Side-chain changes in a minibinder for a phosphopantetheinyl transferase

The target is a phosphopantetheinyl transferase from Actinomycetes.

Target sequence: MSSWGSAVVAFRGLSAPEELVAPMALDSVYTRAERLRSGEGRTLQHWAGRLAAKHAVLRLLGVPVSEESLGGVEVLPRPSAMCARSAACLHGHPPEVRLRSPLSADRPIRVSVSHTADLAVAVALSQPEDET

Starting binder sequence: NLELREYRKGNRERLVFPMPLDDEEDEDDEDGIYWVVVNIKDGNYKVRLVTKKQLEEILGDDEDEFEEVEVV

The two are predicted to dock like this:
Amino acid sequence: MSSWGSAVVAFRGLSAPEELVAPMALDSVYTRAERLRSGEGRTLQHWAGRLAAKHAVLRLLGVPVSEESLGGVEVLPRPSAMCARSAACLHGHPPEVRLRSPLSADRPIRVSVSHTADLAVAVALSQPEDET
Amino acid sequence: NLELREYRKGNRERLVFPMPLDDEEDEDDEDGIYWVVVNIKDGNYKVRLVTKKQLEEILGDDEDEFEEVEVV
Repeated sequence: MSSWGSAVVAFRGLSAPEELVAPMALDSVYTRAERLRSGEGRTLQHWAGRLAAKHAVLRLLGVPVSEESLGGVEVLPRPSAMCARSAACLHGHPPEVRLRSPLSADRPIRVSVSHTADLAVAVALSQPEDET
Repeated sequence: NLELREYRKGNRERLVFPMPLDDEEDEDDEDGIYWVVVNIKDGNYKVRLVTKKQLEEILGDDEDEFEEVEVV
């Protein structure tokens, strides 16, 4: 497997996050924390971006895609000092990646996510510096 | 969006955005940042993770190895 993974999620013409993950269940693919955080801003773009990040991480890890594996990758916004003071934080920061059992990695994982009007792109990178 | 740039050439589209290794400290440090390049042609996506120097070469006209990513 490569030292990084990537994924693209197209969402043009879709209206709800359930359509992004169908036939999988939304509540199985996204954790409760993710569902709460995704409701704070742009709904479909945020859902698609997080989904792309999940896929990118699974590709990095070489893990087959399933409800369980997607739900095992938790992608949450990372607060900054500026965001902690703002009621309407609009800054884009790389999200935080957490792996839930049985998923694990030898090294911390970083992701970067961006999107257009009709697709989201994510890249996941294994960082060697933290756990040498 | 995380500082996305879009480029078009005929039926090809290219997206470029940064991949910072540290979200708070690397705004001025070019060594701590990779770049994501997405090449799109006929609904196919190829994603590369590159350094700044490689990005400059790509924007000049160089196309290299990409990992194909299916739309999910």

The structures and effects on binding described here come from prediction, so they are presumably reasonable guesses, but none has been measured.

We begin with L15Y/F17L/E68K, which ranks worse than the starting binder, our template until something improves on it. Positions 15 and 17 lie on the binder's second strand. Y15 keeps the contact with target T116 and adds L119, but L17 holds only S114 and V121, where phenylalanine also covered S112 and V113. The pose shifts, and binder Y34 leaves target L125. Loop position 68 has no steady contact either way, so the smaller side chain at 17 is a plausible culprit.

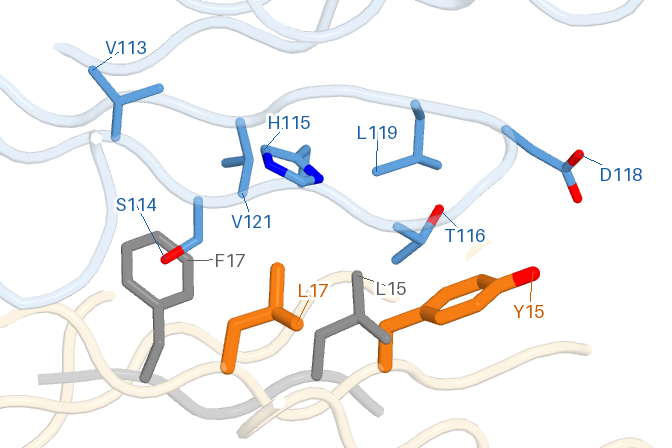
F17L and L15Y near target S114, T116, L119 and V121, with old side chains gray, new ones orange and target residues blue. Only one of the repeated predictions is pictured each time, with dashes for its possible hydrogen bonds; the description keeps to bonds found in a majority of the models.

L4I/P18G/Y45F ranks far worse, and the model cannot place it confidently on the target. In the template, binder L4 only grazes the target, Y45 rests on target V8 and L119, and the backbone of P18 hydrogen-bonds to target S112. Glycine could make that bond too, but its flexibility may loosen the strand.

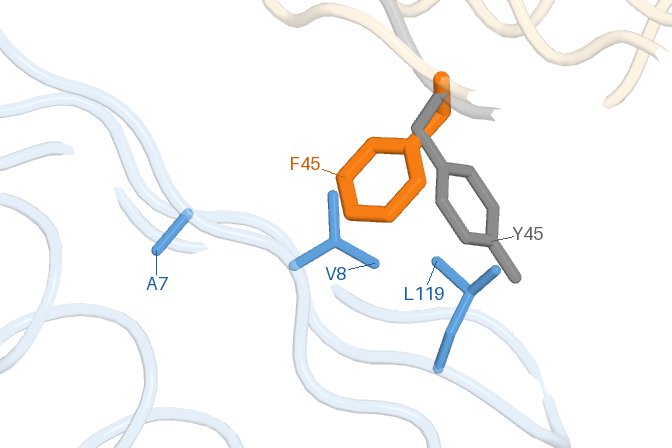
Y45F overlaid on the template's pose, beside target A7, V8 and L119.

F17H/M19P/D23S/E70Q is a large predicted loss, with no reliable pose. Binder F17 and M19 together cover the target strand from R110 to S114. Histidine is more polar than phenylalanine, and proline lacks the backbone NH that strands use for pairing. Serine cannot keep the salt bridge from binder D23 to target R78, while position 70 had no stable contact to lose.

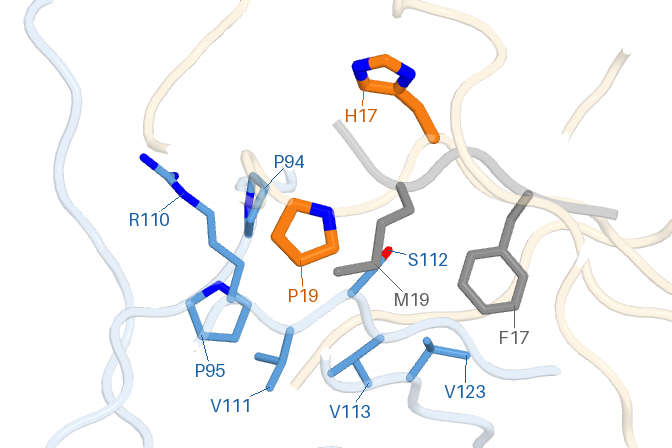
M19P and F17H overlaid on the template's pose, along target R110, V111, S112 and V113.

R48L/L49F, on the binder's fourth strand, gives a poorer predicted binder. Position 48 loses a faint touch on target W4, while F49 keeps W4 and V123 and adds L125. Elsewhere, though, binder F17 leaves target S112 and V113, and the P18 hydrogen bond disappears. Perhaps the larger ring pries the second strand away.

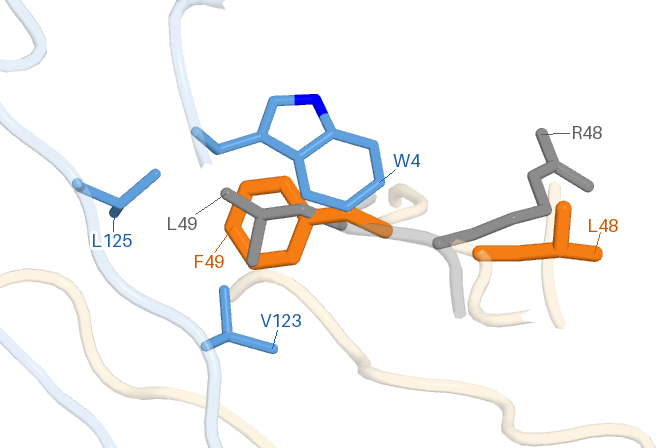
L49F and R48L near target W4, V123 and L125.

The next design, M19V/P20A, ranks worse. Methionine reached target R110, V111, S112 and L125, whereas the shorter valine reaches only S112. Alanine gives up proline's packing on target P94. The pose shifts, and although the fourth strand gains contacts, F17 loses part of its footing and P18 its hydrogen bond. This stretch seems to need larger side chains.

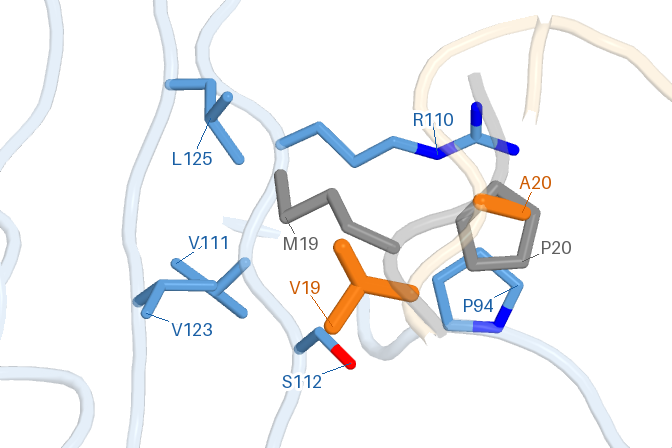
M19V and P20A near target P94, R110, S112 and L125.

L2M/L21F/V38E is predicted to be very harmful, and no dependable complex emerges. Binder L2 had no steady contact, and L21 bonded to target R110 through its backbone, which phenylalanine could in principle do too. I suspect V38E most, since it puts a charge where valine lay against the target's hydrophobic V121.

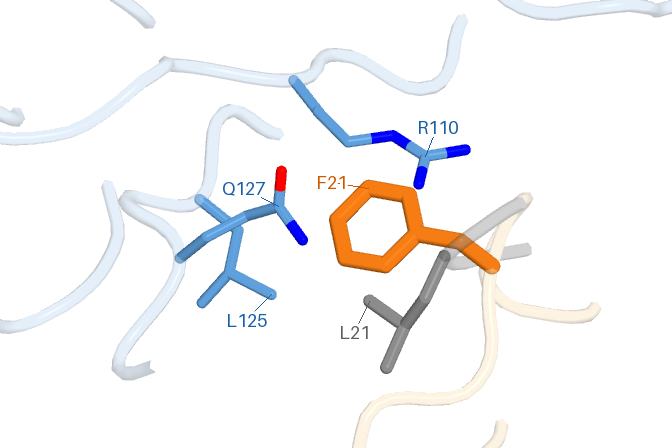
L21F beside target R110, L125 and Q127.

M19F/D22V/I33Y/V47I ranks better and becomes the template. F19 keeps all of methionine's partners and adds target V123, while I47 keeps target S6 and extends to W4. Position 22 still only brushes target R110, and 33 stays off the interface. Fuller hydrophobic packing at 19 and 47 is the likely explanation, though we cannot separate their contributions.

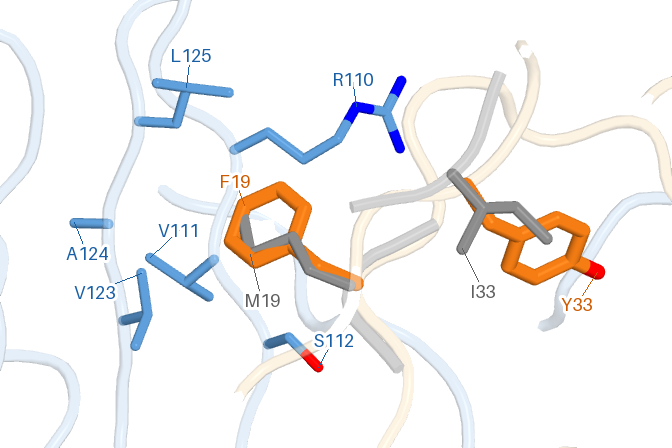
M19F and I33Y, with target R110, V111, S112, V123 and L125.

Y45F/I47L is a predicted loss. F45 touches target V8 and L119 just as tyrosine did. L47 keeps target W4 but trades S6 for V123, and binder V38 comes off target V121. Branching close to the backbone, as in isoleucine or valine, may suit this strand better, though the missing hydroxyl at 45 could also matter.

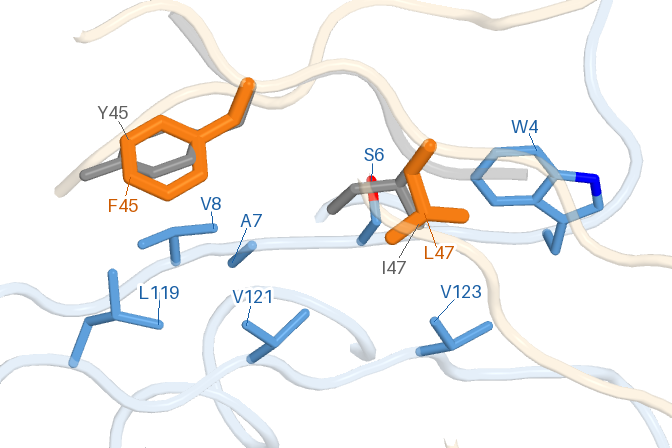
I47L and Y45F near target W4, S6, V8, L119 and V123.

With L4D/G32Q/V71L we get a better predicted binder, and all three loop changes carry forward. Binder L4 had been packing against target S114; aspartate hydrogen-bonds to it, a natural match for a serine. L71 grazes target H115, and Q32 makes no steady contact. Binder E6 also settles on target T116, and L15 gains S114 and H115, so the benefit may come from this whole edge fitting more closely.

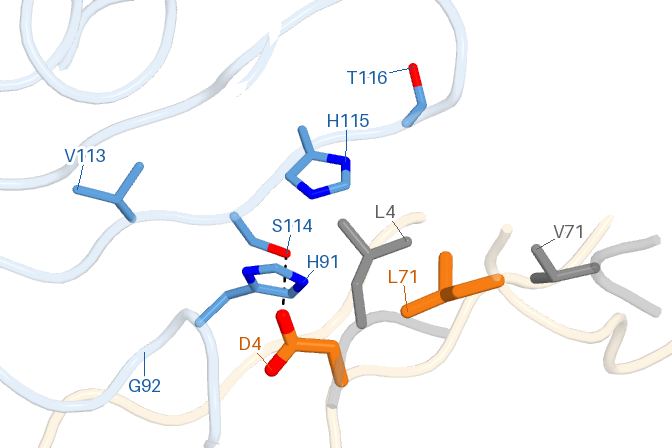
L4D and V71L near target S114, H115 and T116.

F17Y/P18A/V22D/I47M ranks far worse, leaving the pose uncertain. Tyrosine brings a hydroxyl into F17's site against target S112, V113, S114 and V121. Alanine removes proline's rigidity, and a flexible methionine replaces I47 against target W4, S6 and V121. Any of these could hurt; V22D simply restores the starting residue.

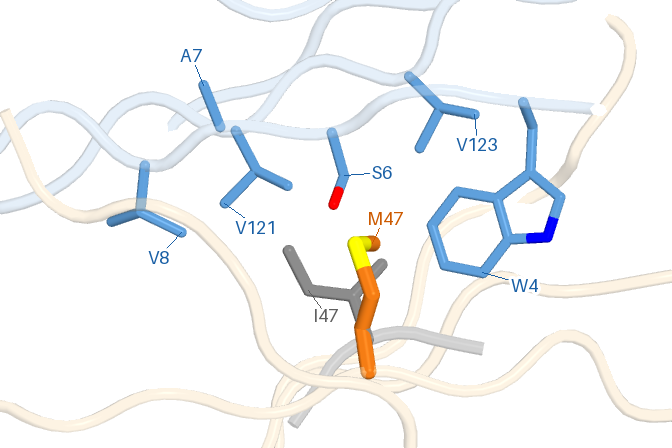
I47M among target W4, S6, V8, V121 and V123.

E3W/F19M/V72I is predicted to be harmful. Back at methionine, position 19 loses target V123, and binder Y34 slips off L125. I72 gives up valine's contact with target A117 for a light touch on Q45, and position 3 stays clear of the target. This supports phenylalanine at 19 without isolating it.

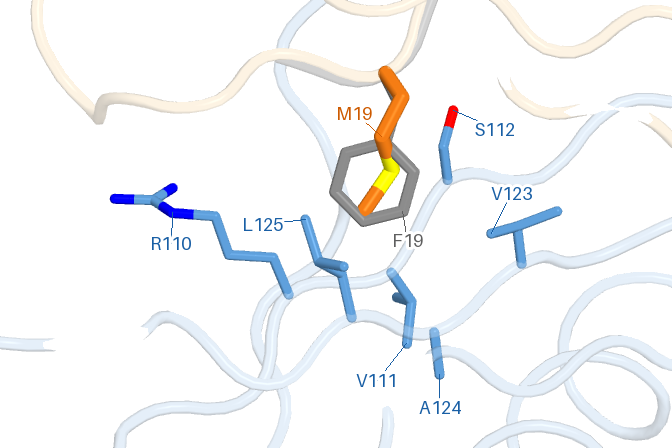
F19M beside target R110, S112, V123 and L125.

P20R/E25K/L49Q/V72A brings a large predicted loss, and the binder has no well-defined placement. Arginine replaces the proline resting on target P94, and glutamine puts a polar group against target W4 and V123. Both look like poor matches for nonpolar partners. Lysine also reverses a charge near target H93, and alanine shortens the side chain touching target A117.

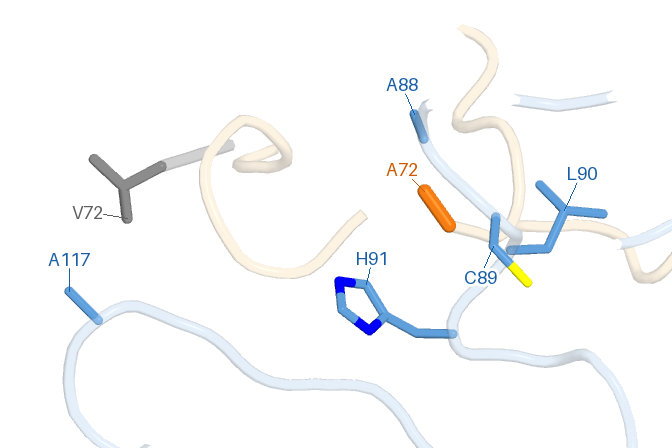
V72A overlaid on the template's pose, near target L90, H91 and A117.

E13P/P20G/E27Y/Y33H ranks far worse, again without a trustworthy pose. Positions 27 and 33 had no lasting contacts, and E13 only skimmed target T116. But proline at 13 may distort the second strand, and glycine at 20 leaves no side chain to meet target P94.

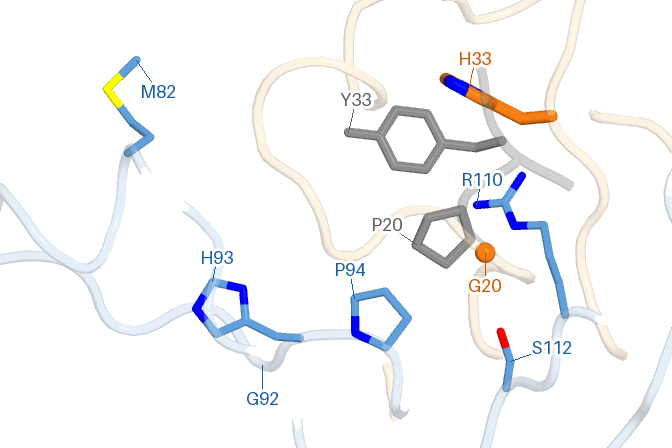
P20G and Y33H, with target H93, P94, R110 and S112.

E13L/F19S/L21E/Y45W is a much poorer predicted binder, which the model cannot position with confidence. Serine removes the ring spanning target R110 to L125's neighborhood on the sheet, probably the most costly change. The design also adds a charge at 21, more bulk against target V8 and L119, and a nonpolar side chain near target T116.

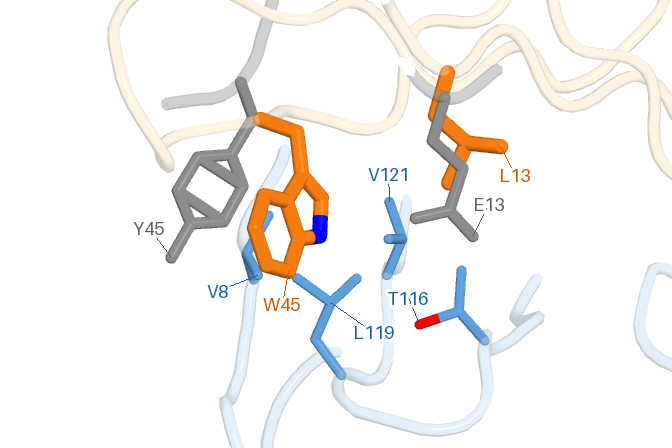
Y45W and E13L overlaid on the template's pose, near target V8, T116, L119 and V121.

E6A/F17Q is predicted to be very harmful, with no convincing complex. Alanine trims the side chain lying on target T116, and glutamine replaces the broad nonpolar face of binder F17. The starting binder docks without a steady contact from position 6, which points toward F17Q.

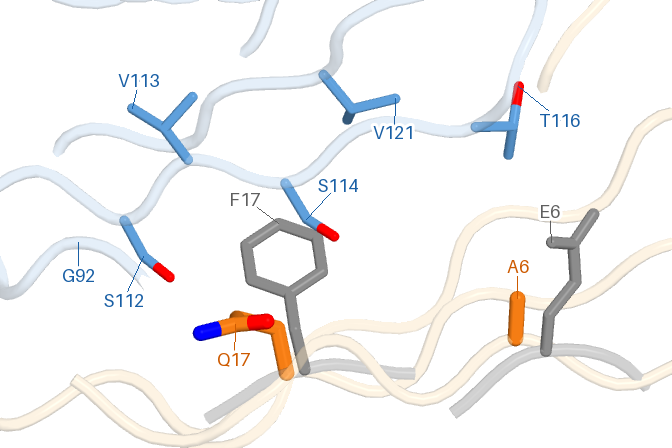
F17Q and E6A near target S112, V113, S114, T116 and V121.

D4G/L15R/F17M/D23Y also ranks far worse and yields no settled pose. Glycine cannot keep binder D4's side-chain bond to target S114, and tyrosine cannot form D23's salt bridges, now to both target R78 and R110. Position 15 gains a charge beside target V121, and 17 loses its ring. The damage could come from any of them.

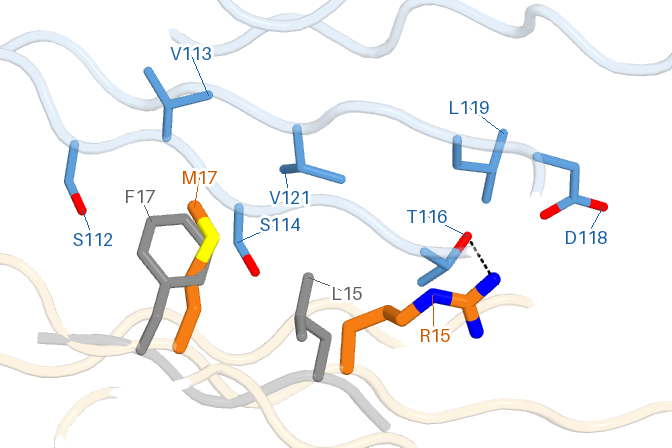
F17M and L15R near target S112, S114, T116 and V121.

E6M/D61A is a predicted gain and becomes the template. On the binder's first strand, methionine packs on target T116 as glutamate did, perhaps suiting threonine's methyl group better. Position 61, in the binder's helix, remains off the interface. Binder F19 picks up target A124 while L15 loses V121, so the contacts do not clearly explain the gain.

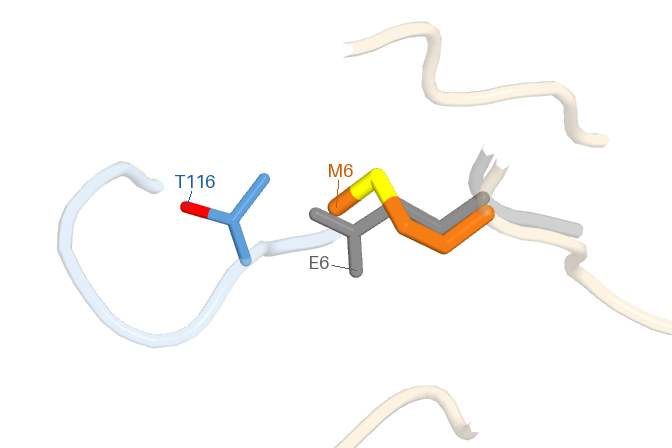
E6M beside target T116.

This design is the best overall and ranks far better than the start, with a confidently predicted interface. It carries L4D/E6M/M19F/D22V/G32Q/I33Y/V47I/D61A/V71L.

Final binder sequence: NLEDRMYRKGNRERLVFPFPLVDEEDEDDEDQYYWVVVNIKDGNYKIRLVTKKQLEEILGADEDEFEEVELV

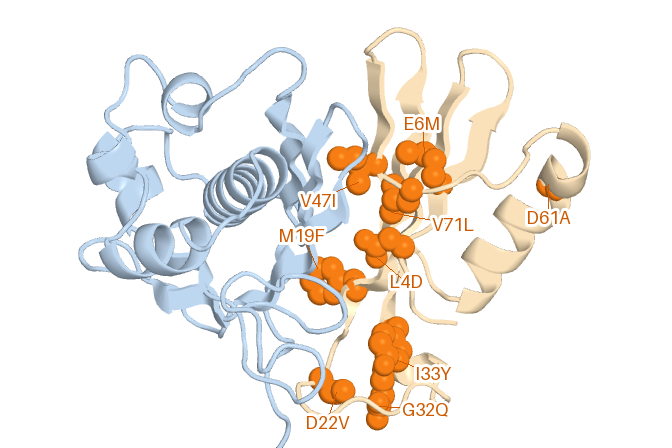
The final complex, with the target pale blue, the binder pale orange and side chains that differ from the start as orange spheres.

So what does this target want? The predictions favor a binder strand laid along target R110 to S114, with backbone hydrogen bonds from binder positions 18 and 21, phenylalanines at 17 and 19, and prolines at 18 and 20. Beside it, binder Y34, V36, V38, Y45, I47 and L49 provide hydrophobic cover for target W4, V8, V121, V123 and L125. At the edges, the favored design has L15 and M6 on target T116, D4 bonded to S114, E25 bonded to H93, and D23 paired with R78 and R110.

The predictions argue against smaller or polar side chains at 17 and 19, replacing either proline, polar groups at 38 or 49, and extra bulk at 49. Because every design combines several changes, these preferences remain inferences, strongest where a pattern recurs, as it does at 17, 19 and 20.